# Designing an antibody Fv against an HTH-like domain

The target is an HTH-like domain-containing protein from Rhodobacterales: MLASELAEILTERCAAAEKREKVVAIHPAGIEFANELVGQPINEIAEIGTGHASYGTEIRKGIRLARFVALRG

The starting Fv, with its heavy chain (HC) and light chain (LC) each numbered sequentially: VH: DVQLKQSGSSLVQPSQSLSVTCTVSGFSLTDNGVHWVRQSPGKGLEWLGVILRLGRTEYNAAFISRLSITKDNSKSQVFFKMNSLQARDTAIYYCARVYSRSSKESALDYWGQGTSVTVSS VL: DIQVTQTPSSLSASLGGKVTITCKTSQDIYKYLAWYQHKPGKGPRLLIHYSNILQPGIPSRFSGSGSGRDYSFSISNLEPEDIATYYCLQLFRTATFGGGTKLEIK

In silico complex, binder last:
Amino acid sequence: MLASELAEILTERCAAAEKREKVVAIHPAGIEFANELVGQPINEIAEIGTGHASYGTEIRKGIRLARFVALRG
Amino acid sequence: DVQLKQSGSSLVQPSQSLSVTCTVSGFSLTDNGVHWVRQSPGKGLEWLGVILRLGRTEYNAAFISRLSITKDNSKSQVFFKMNSLQARDTAIYYCARVYSRSSKESALDYWGQGTSVTVSS
Amino acid sequence: DIQVTQTPSSLSASLGGKVTITCKTSQDIYKYLAWYQHKPGKGPRLLIHYSNILQPGIPSRFSGSGSGRDYSFSISNLEPEDIATYYCLQLFRTATFGGGTKLEIK
């Protein structure tokens, strides 16, 4: 999955979320796309997709969780 | 029915630019990205780049310095431009739809008819 | 960049036979590999995506498998319409076509 595709997914997740729930929308993307995010420039993807490079921290937390959890369907 | 219809030039002078327009129907450019691929006798299929539904682009590193992909969502048109063509750029150029809404969906499922481009020597 | 090595570059096989084509990648691509058929005068045709998912309308004699860095594509019960060049495409990070396999039926 291309870095640009991942960034557009983050843009949609942020746009669909209420202002106070932006981080909650981004964290599950790290779980869902953990494999696709391996070796990718995560902070750049977050900045391009959301305008906030700092959301890269939440994406990485989701990637770390992916080996222990799955999102409910 | 999903359709990608290509236009643009078929004969280009060396060092000139190639422009190809891909007009789509049966789907929206706000819902799907469009990739560009060429087929040459010496190299087979080569991926050139993509413009995604929100307008983000990604290019093959070998072409990034001379390639530009843009679109007009309201006209259902994608515009491919490549500069500084040489004989090695003689190929058939394709646009193709990507459907990418889940972690398993990333494939070029519908293709344009191709634009045959000859770079005269 | 992710390199894709497709083997063999050409095949000759008999009607009713089976052929196998392989693609190896320079890194794990997490099954983001598709297989295409390309005939002269026509655009490429998607056969298989995500390593092993057959596209609707594609005969079941086409199959794919693999994960990690190693992927395979097979055609069984070869028919005259299968004369084509076959390509793999990785779509994990950027995109890269394999070099192609030209299939002839003798």

Every structure and binding effect we discuss is computed rather than measured.

## Round 1

We begin with LC L91Q, in CDR-L3, where leucine makes a backbone-to-backbone hydrogen bond with target Met1.

Here we have a binder predicted to outperform the starting design, so it becomes our parent. Glutamine keeps that bond, and nearby LC Arg93 gains backbone bonds to target Met1 and Ala3. A polar side chain may help the loop settle against the target's N-terminus.

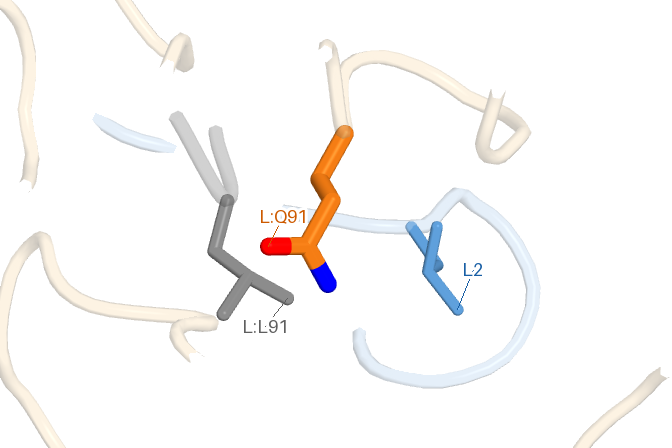
LC L91Q near target Leu2, with the old side chain gray, the new one orange and target residues blue. Dashes in these pictures mark polar contacts in a single prediction; the text goes by what most predictions agree on, which may be fewer bonds.

## Round 2

Next comes HC E58F, in CDR-H2, where glutamate hydrogen-bonds to Ser4 in the target's first helix.

Were the binder to take on this mutation, we would expect a large loss of binding, so the parent stays. No reliable pose emerges. Phenylalanine cannot make that side-chain bond, which is a plausible cause.

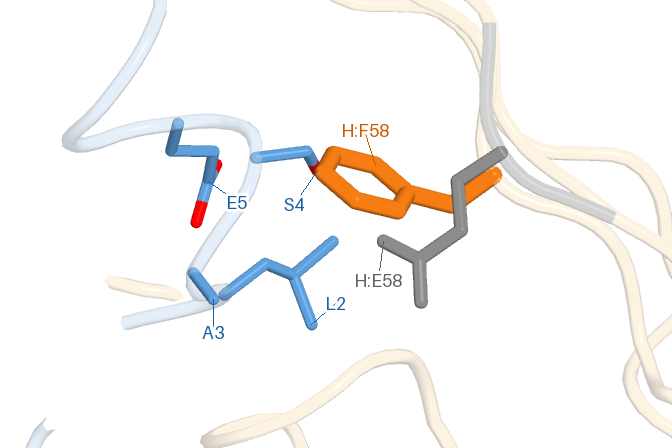
HC E58F laid onto the parent's pose, with target Leu2, Ala3, Ser4 and Glu5.

## Round 3

Now consider LC F92Y with LC R93Y. Phe92 rests against target Gly39 and Gln40. Arg93 bonds to the backbone of target Met1, Ala3 and Gly39, and touches Pro41.

The predicted outcome is a large loss of binding, and we keep the parent. Without a trustworthy pose, we have no contacts to tell us which tyrosine matters.

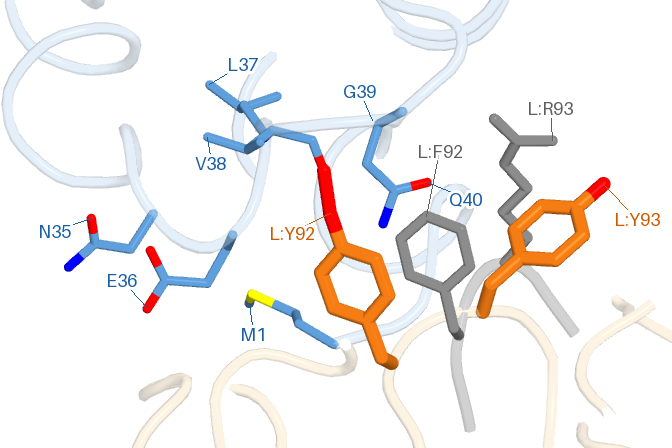
LC F92Y and R93Y, with target Met1 and Asn35 through Gln40.

## Round 4

We turn to HC S103R and LC Y30R. HC Ser103, in CDR-H3, only grazes target Met1 and Glu36, while LC Tyr30, in CDR-L1, lies against target Val38 and Gly39.

This binder is predicted to outperform the parent, and both mutations go forward. HC Arg103 packs against target Phe33, and LC Arg30 against Asn35 and Val38. HC Lys104 also engages target Phe33 and the Glu32 backbone. Long, positive side chains probably suit this acidic region, though we cannot divide the credit.

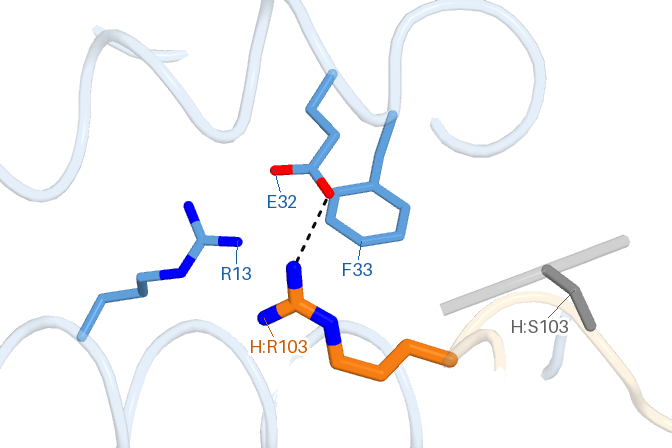
HC S103R, with the old binder laid onto the new pose, near target Arg13, Glu32 and Phe33.

## Round 5

Take HC V98L with LC F92Y. HC Val98 hardly reaches target Glu5, and LC Phe92 now sits against target Glu36 and Gln40.

Were we to adopt the pair, predicted binding would fall sharply, so we don't. HC Leu98 reaches target Glu5, and LC Tyr92 adds a hydrogen bond to the Val38 backbone. But HC Lys104 lets go of target Glu32 and Phe33. The added bulk may disturb neighboring contacts.

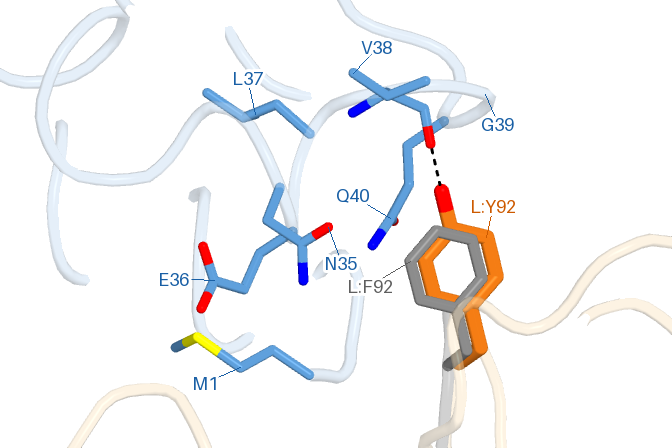
LC F92Y, with target Met1 and Asn35 through Gln40.

## Round 6

Here we pair HC L54I with HC E58F. Leu54 packs against target Glu8 and Thr11, and bonds to Glu8 through its backbone. Glu58 touches and hydrogen-bonds to target Ser4.

The computed outcome is a large loss of binding, and the parent stands. The pose shifts: HC Phe58 spreads over target Ala3, Ser4, Ala7 and Ile48, while HC Ile54 retains only Thr11. Both hydrogen bonds disappear, as does the one from HC Arg56 to target Thr11. Extra packing seems a poor substitute for them.

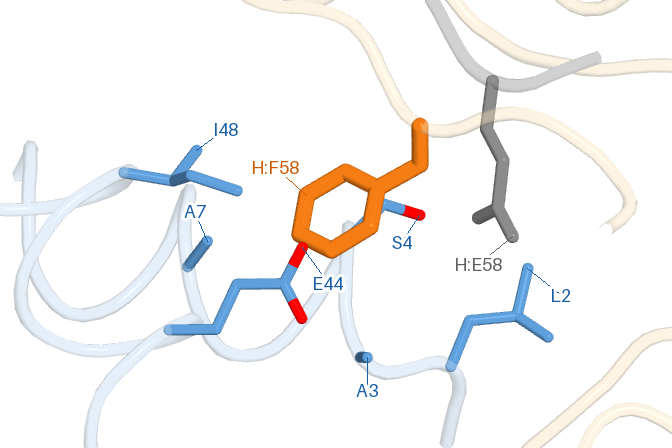
HC E58F, with target Leu2, Ala3, Ser4, Ala7, Glu44 and Ile48.

## Round 7

HC R103S and LC Q91L restore two starting residues. HC Arg103 packs against target Phe33, and LC Gln91 holds the Met1 backbone.

Here is a binder predicted to underperform the parent, which we retain. LC Leu91 keeps the backbone bond and HC Ser103 hydrogen-bonds to target Glu36, but the Phe33 contact at that position goes, along with HC Arg53's salt bridge to target Glu8. This suggests that at least one of the replaced residues helps.

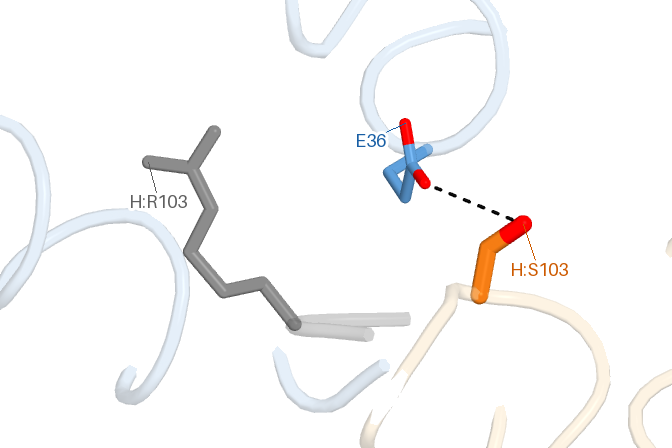
HC R103S, with the old binder laid onto the new pose, near target Glu36.

## Round 8

Next are LC R30F and LC F92M. Arg30 contacts target Asn35 and Val38, and Phe92 contacts target Glu36 and Gln40.

Were the binder to take on both, we would expect much weaker binding, so neither is kept. LC Phe30 loses target Val38, and LC Met92 loses Gln40 while gaining a backbone bond to Met1. HC Lys104's salt bridge to target Glu36 also breaks. Losing the charge, the ring at LC 92, or both could be responsible.

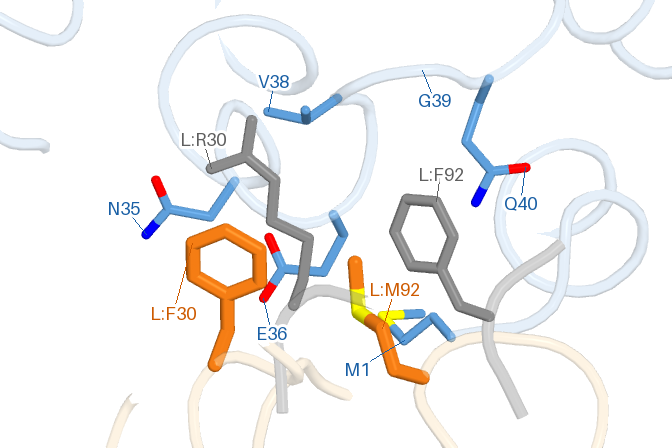
LC F92M and R30F, with target Met1, Asn35, Glu36, Val38, Gly39 and Gln40.

## Round 9

Now we try LC Q91M alone, replacing the glutamine whose backbone bonds to target Met1.

The predicted outcome is a loss of binding, so glutamine stays. Methionine keeps the bond and adds packing against target Leu2, but the salt bridge from HC Lys104 to target Glu36 is lost. As with leucine, a nonpolar side chain seems less suitable here, perhaps through its effect on neighboring loops.

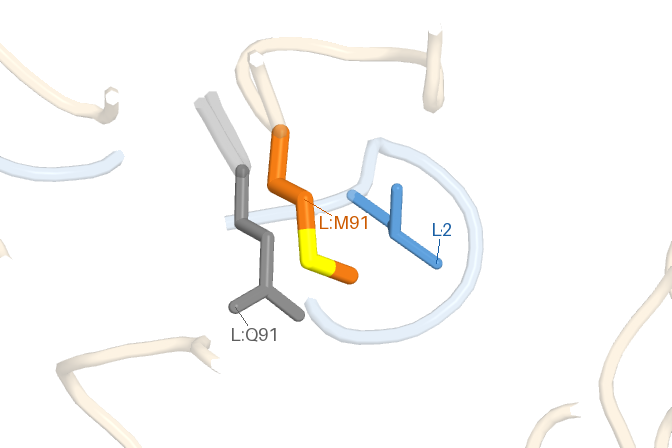
LC Q91M beside target Leu2.

## Round 10

We move to HC S100L, in CDR-H3, where the parent's serine has no lasting contact with the target.

This binder is predicted to underperform the parent and is set aside. Leucine packs against target Glu5, while LC Tyr32 loses target Glu36 and LC Arg30 loses its packing against Asn35. A greasy group beside a carboxylate probably offers too little in exchange.

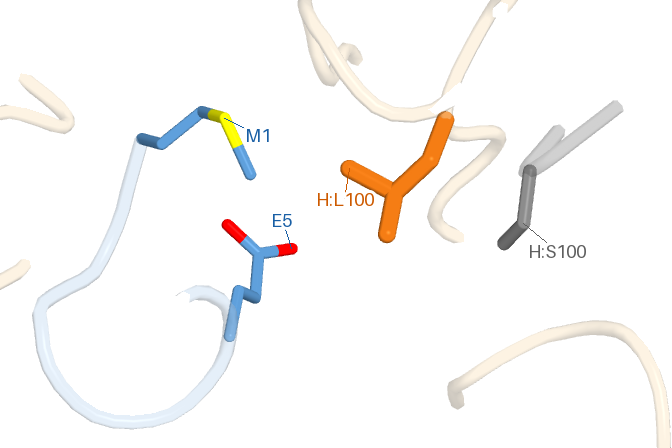
HC S100L near target Met1 and Glu5.

## Round 11

Consider LC Q91M with LC T94E. Gln91 bonds to the backbone of target Met1, and Thr94 just brushes target Leu2.

Were we to make both mutations, predicted binding would weaken, so the parent remains. LC Met91 again keeps the bond and packs against target Leu2, which LC Glu94 scarcely reaches. Methionine alone already gives a predicted loss, and glutamate does not rescue it.

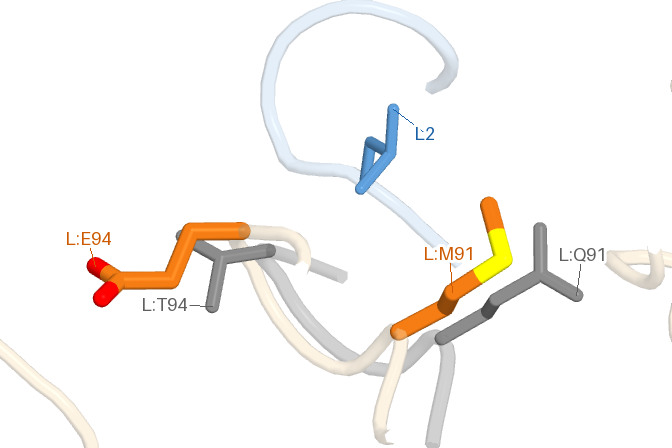
LC Q91M and T94E beside target Leu2.

## Round 12

Next we combine HC R103Y and LC R93Y. HC Arg103 lies against target Phe33. LC Arg93 bonds to the backbone of target Met1 and Ala3, and touches Gln40 and Pro41.

The predicted outcome is a gain in binding, and this becomes our parent. HC Tyr103 packs against target Met1 and Glu5 and hydrogen-bonds to Glu8. LC Tyr93 keeps the arginine's contacts and adds packing against target Ala3. Tyrosine's broad ring may suit both sites, though neither mutation is tested alone. Looking back, suspicion in round 3 shifts toward LC F92Y.

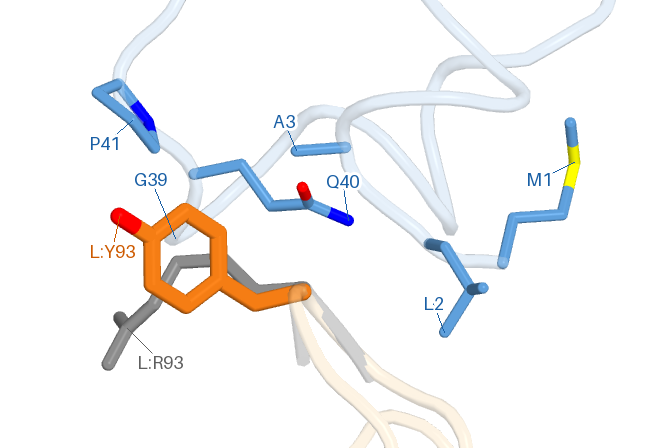
LC R93Y, with target Met1, Leu2, Ala3, Gly39, Gln40 and Pro41.

## Round 13

Now take HC H35Q with HC L54D. His35, in CDR-H1, makes only glancing contact with target Leu2 and Glu5. Leu54 packs against target Glu8 and Glu12, with a backbone bond to Glu8.

Here is a binder predicted to fall far short of the parent, so we leave it. It has no dependable pose. Aspartate could be repelled by those glutamates, although H35Q may also contribute.

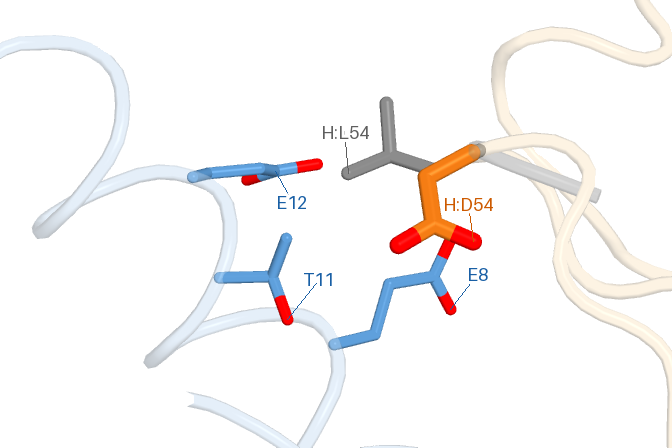
HC L54D, with target Glu8, Thr11 and Glu12.

## Round 14

HC E58Q swaps an acid for an amide, where glutamate touches and hydrogen-bonds to target Ser4.

Were the binder to take this on, we would expect weaker binding, so glutamate stays. Glutamine keeps those contacts and adds a bond to the Ser4 backbone, while LC Arg30 and LC Tyr50 lose hydrogen bonds to target Asn35. The local contacts don't explain the result, but since phenylalanine also fares poorly, the charge may matter.

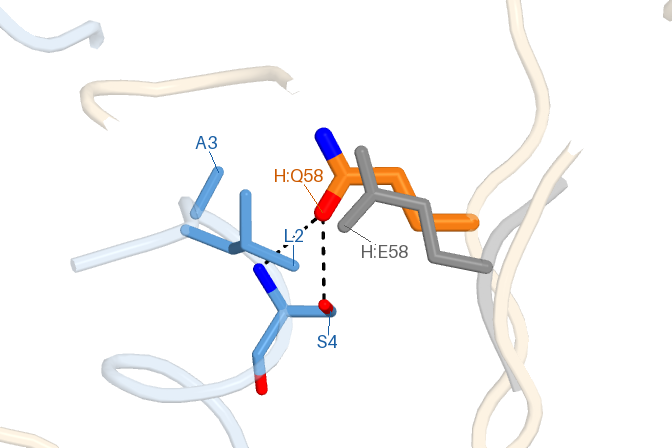
HC E58Q, with target Leu2, Ala3 and Ser4.

## Round 15

We pair HC L52R with HC Y103H. Leu52 lies against target Ser4, Glu5 and Glu8. Tyr103 packs against target Met1 and Glu5 and hydrogen-bonds to Glu8.

The computed outcome is a large loss of binding, and the parent holds. No convincing pose forms. Arginine may crowd the helix despite its favorable charge, or histidine may lack tyrosine's reach.

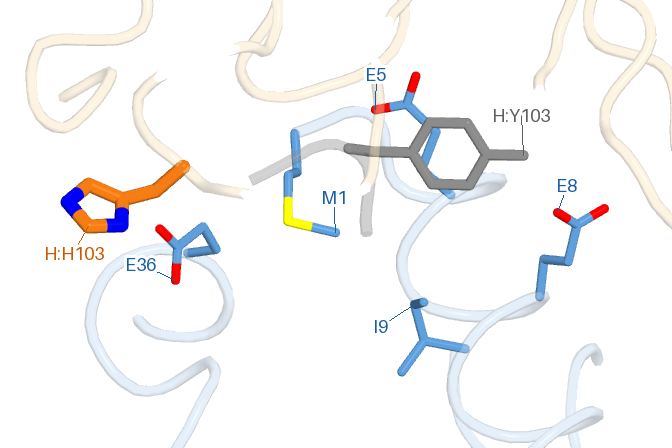
HC Y103H laid onto the parent's pose, with target Met1, Glu5, Glu8, Ile9 and Glu36.

## What the target wants

Our best design comes from round 12 and carries HC S103Y with LC Y30R, L91Q and R93Y. It is predicted to bind far better than the start, with moderate confidence in the modelled interface.

Its sequence is: VH: DVQLKQSGSSLVQPSQSLSVTCTVSGFSLTDNGVHWVRQSPGKGLEWLGVILRLGRTEYNAAFISRLSITKDNSKSQVFFKMNSLQARDTAIYYCARVYSRSYKESALDYWGQGTSVTVSS VL: DIQVTQTPSSLSASLGGKVTITCKTSQDIRKYLAWYQHKPGKGPRLLIHYSNILQPGIPSRFSGSGSGRDYSFSISNLEPEDIATYYCLQQFYTATFGGGTKLEIK

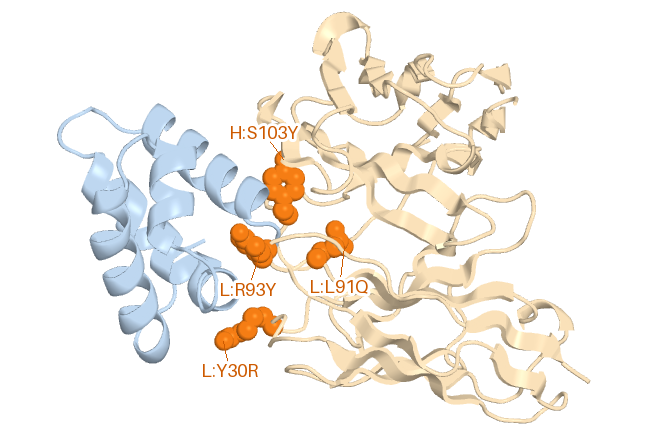
The final complex, with the target pale blue, the binder pale orange and side chains that differ from the start as orange spheres.

Along the target's acidic first helix, the predictions favor leucines at HC 52 and 54 for packing, glutamate at HC 58 for target Ser4, and tyrosine at HC 103 for target Glu5 and Glu8. HC Arg53 and Arg101 supply salt bridges, and HC Arg56 bonds to target Thr11, though these arginines are never varied.

At the target's N-terminus, they favor polar LC Gln91 and aromatic LC Tyr93, both bonding through their backbones. From target Glu32 to Gln40, they favor LC Arg30 and LC Phe92, supported by HC Lys104, LC Tyr32 and LC Tyr50.

They argue against replacing HC Glu58 and against nonpolar side chains at LC 91 or a leucine at HC 100. More tentatively, since the evidence comes from paired mutations, avoid altering LC Phe92 or the CDR-H2 leucines, especially by placing an acid beside the target's glutamates. Throughout, a new local contact counts for little when established contacts elsewhere give way.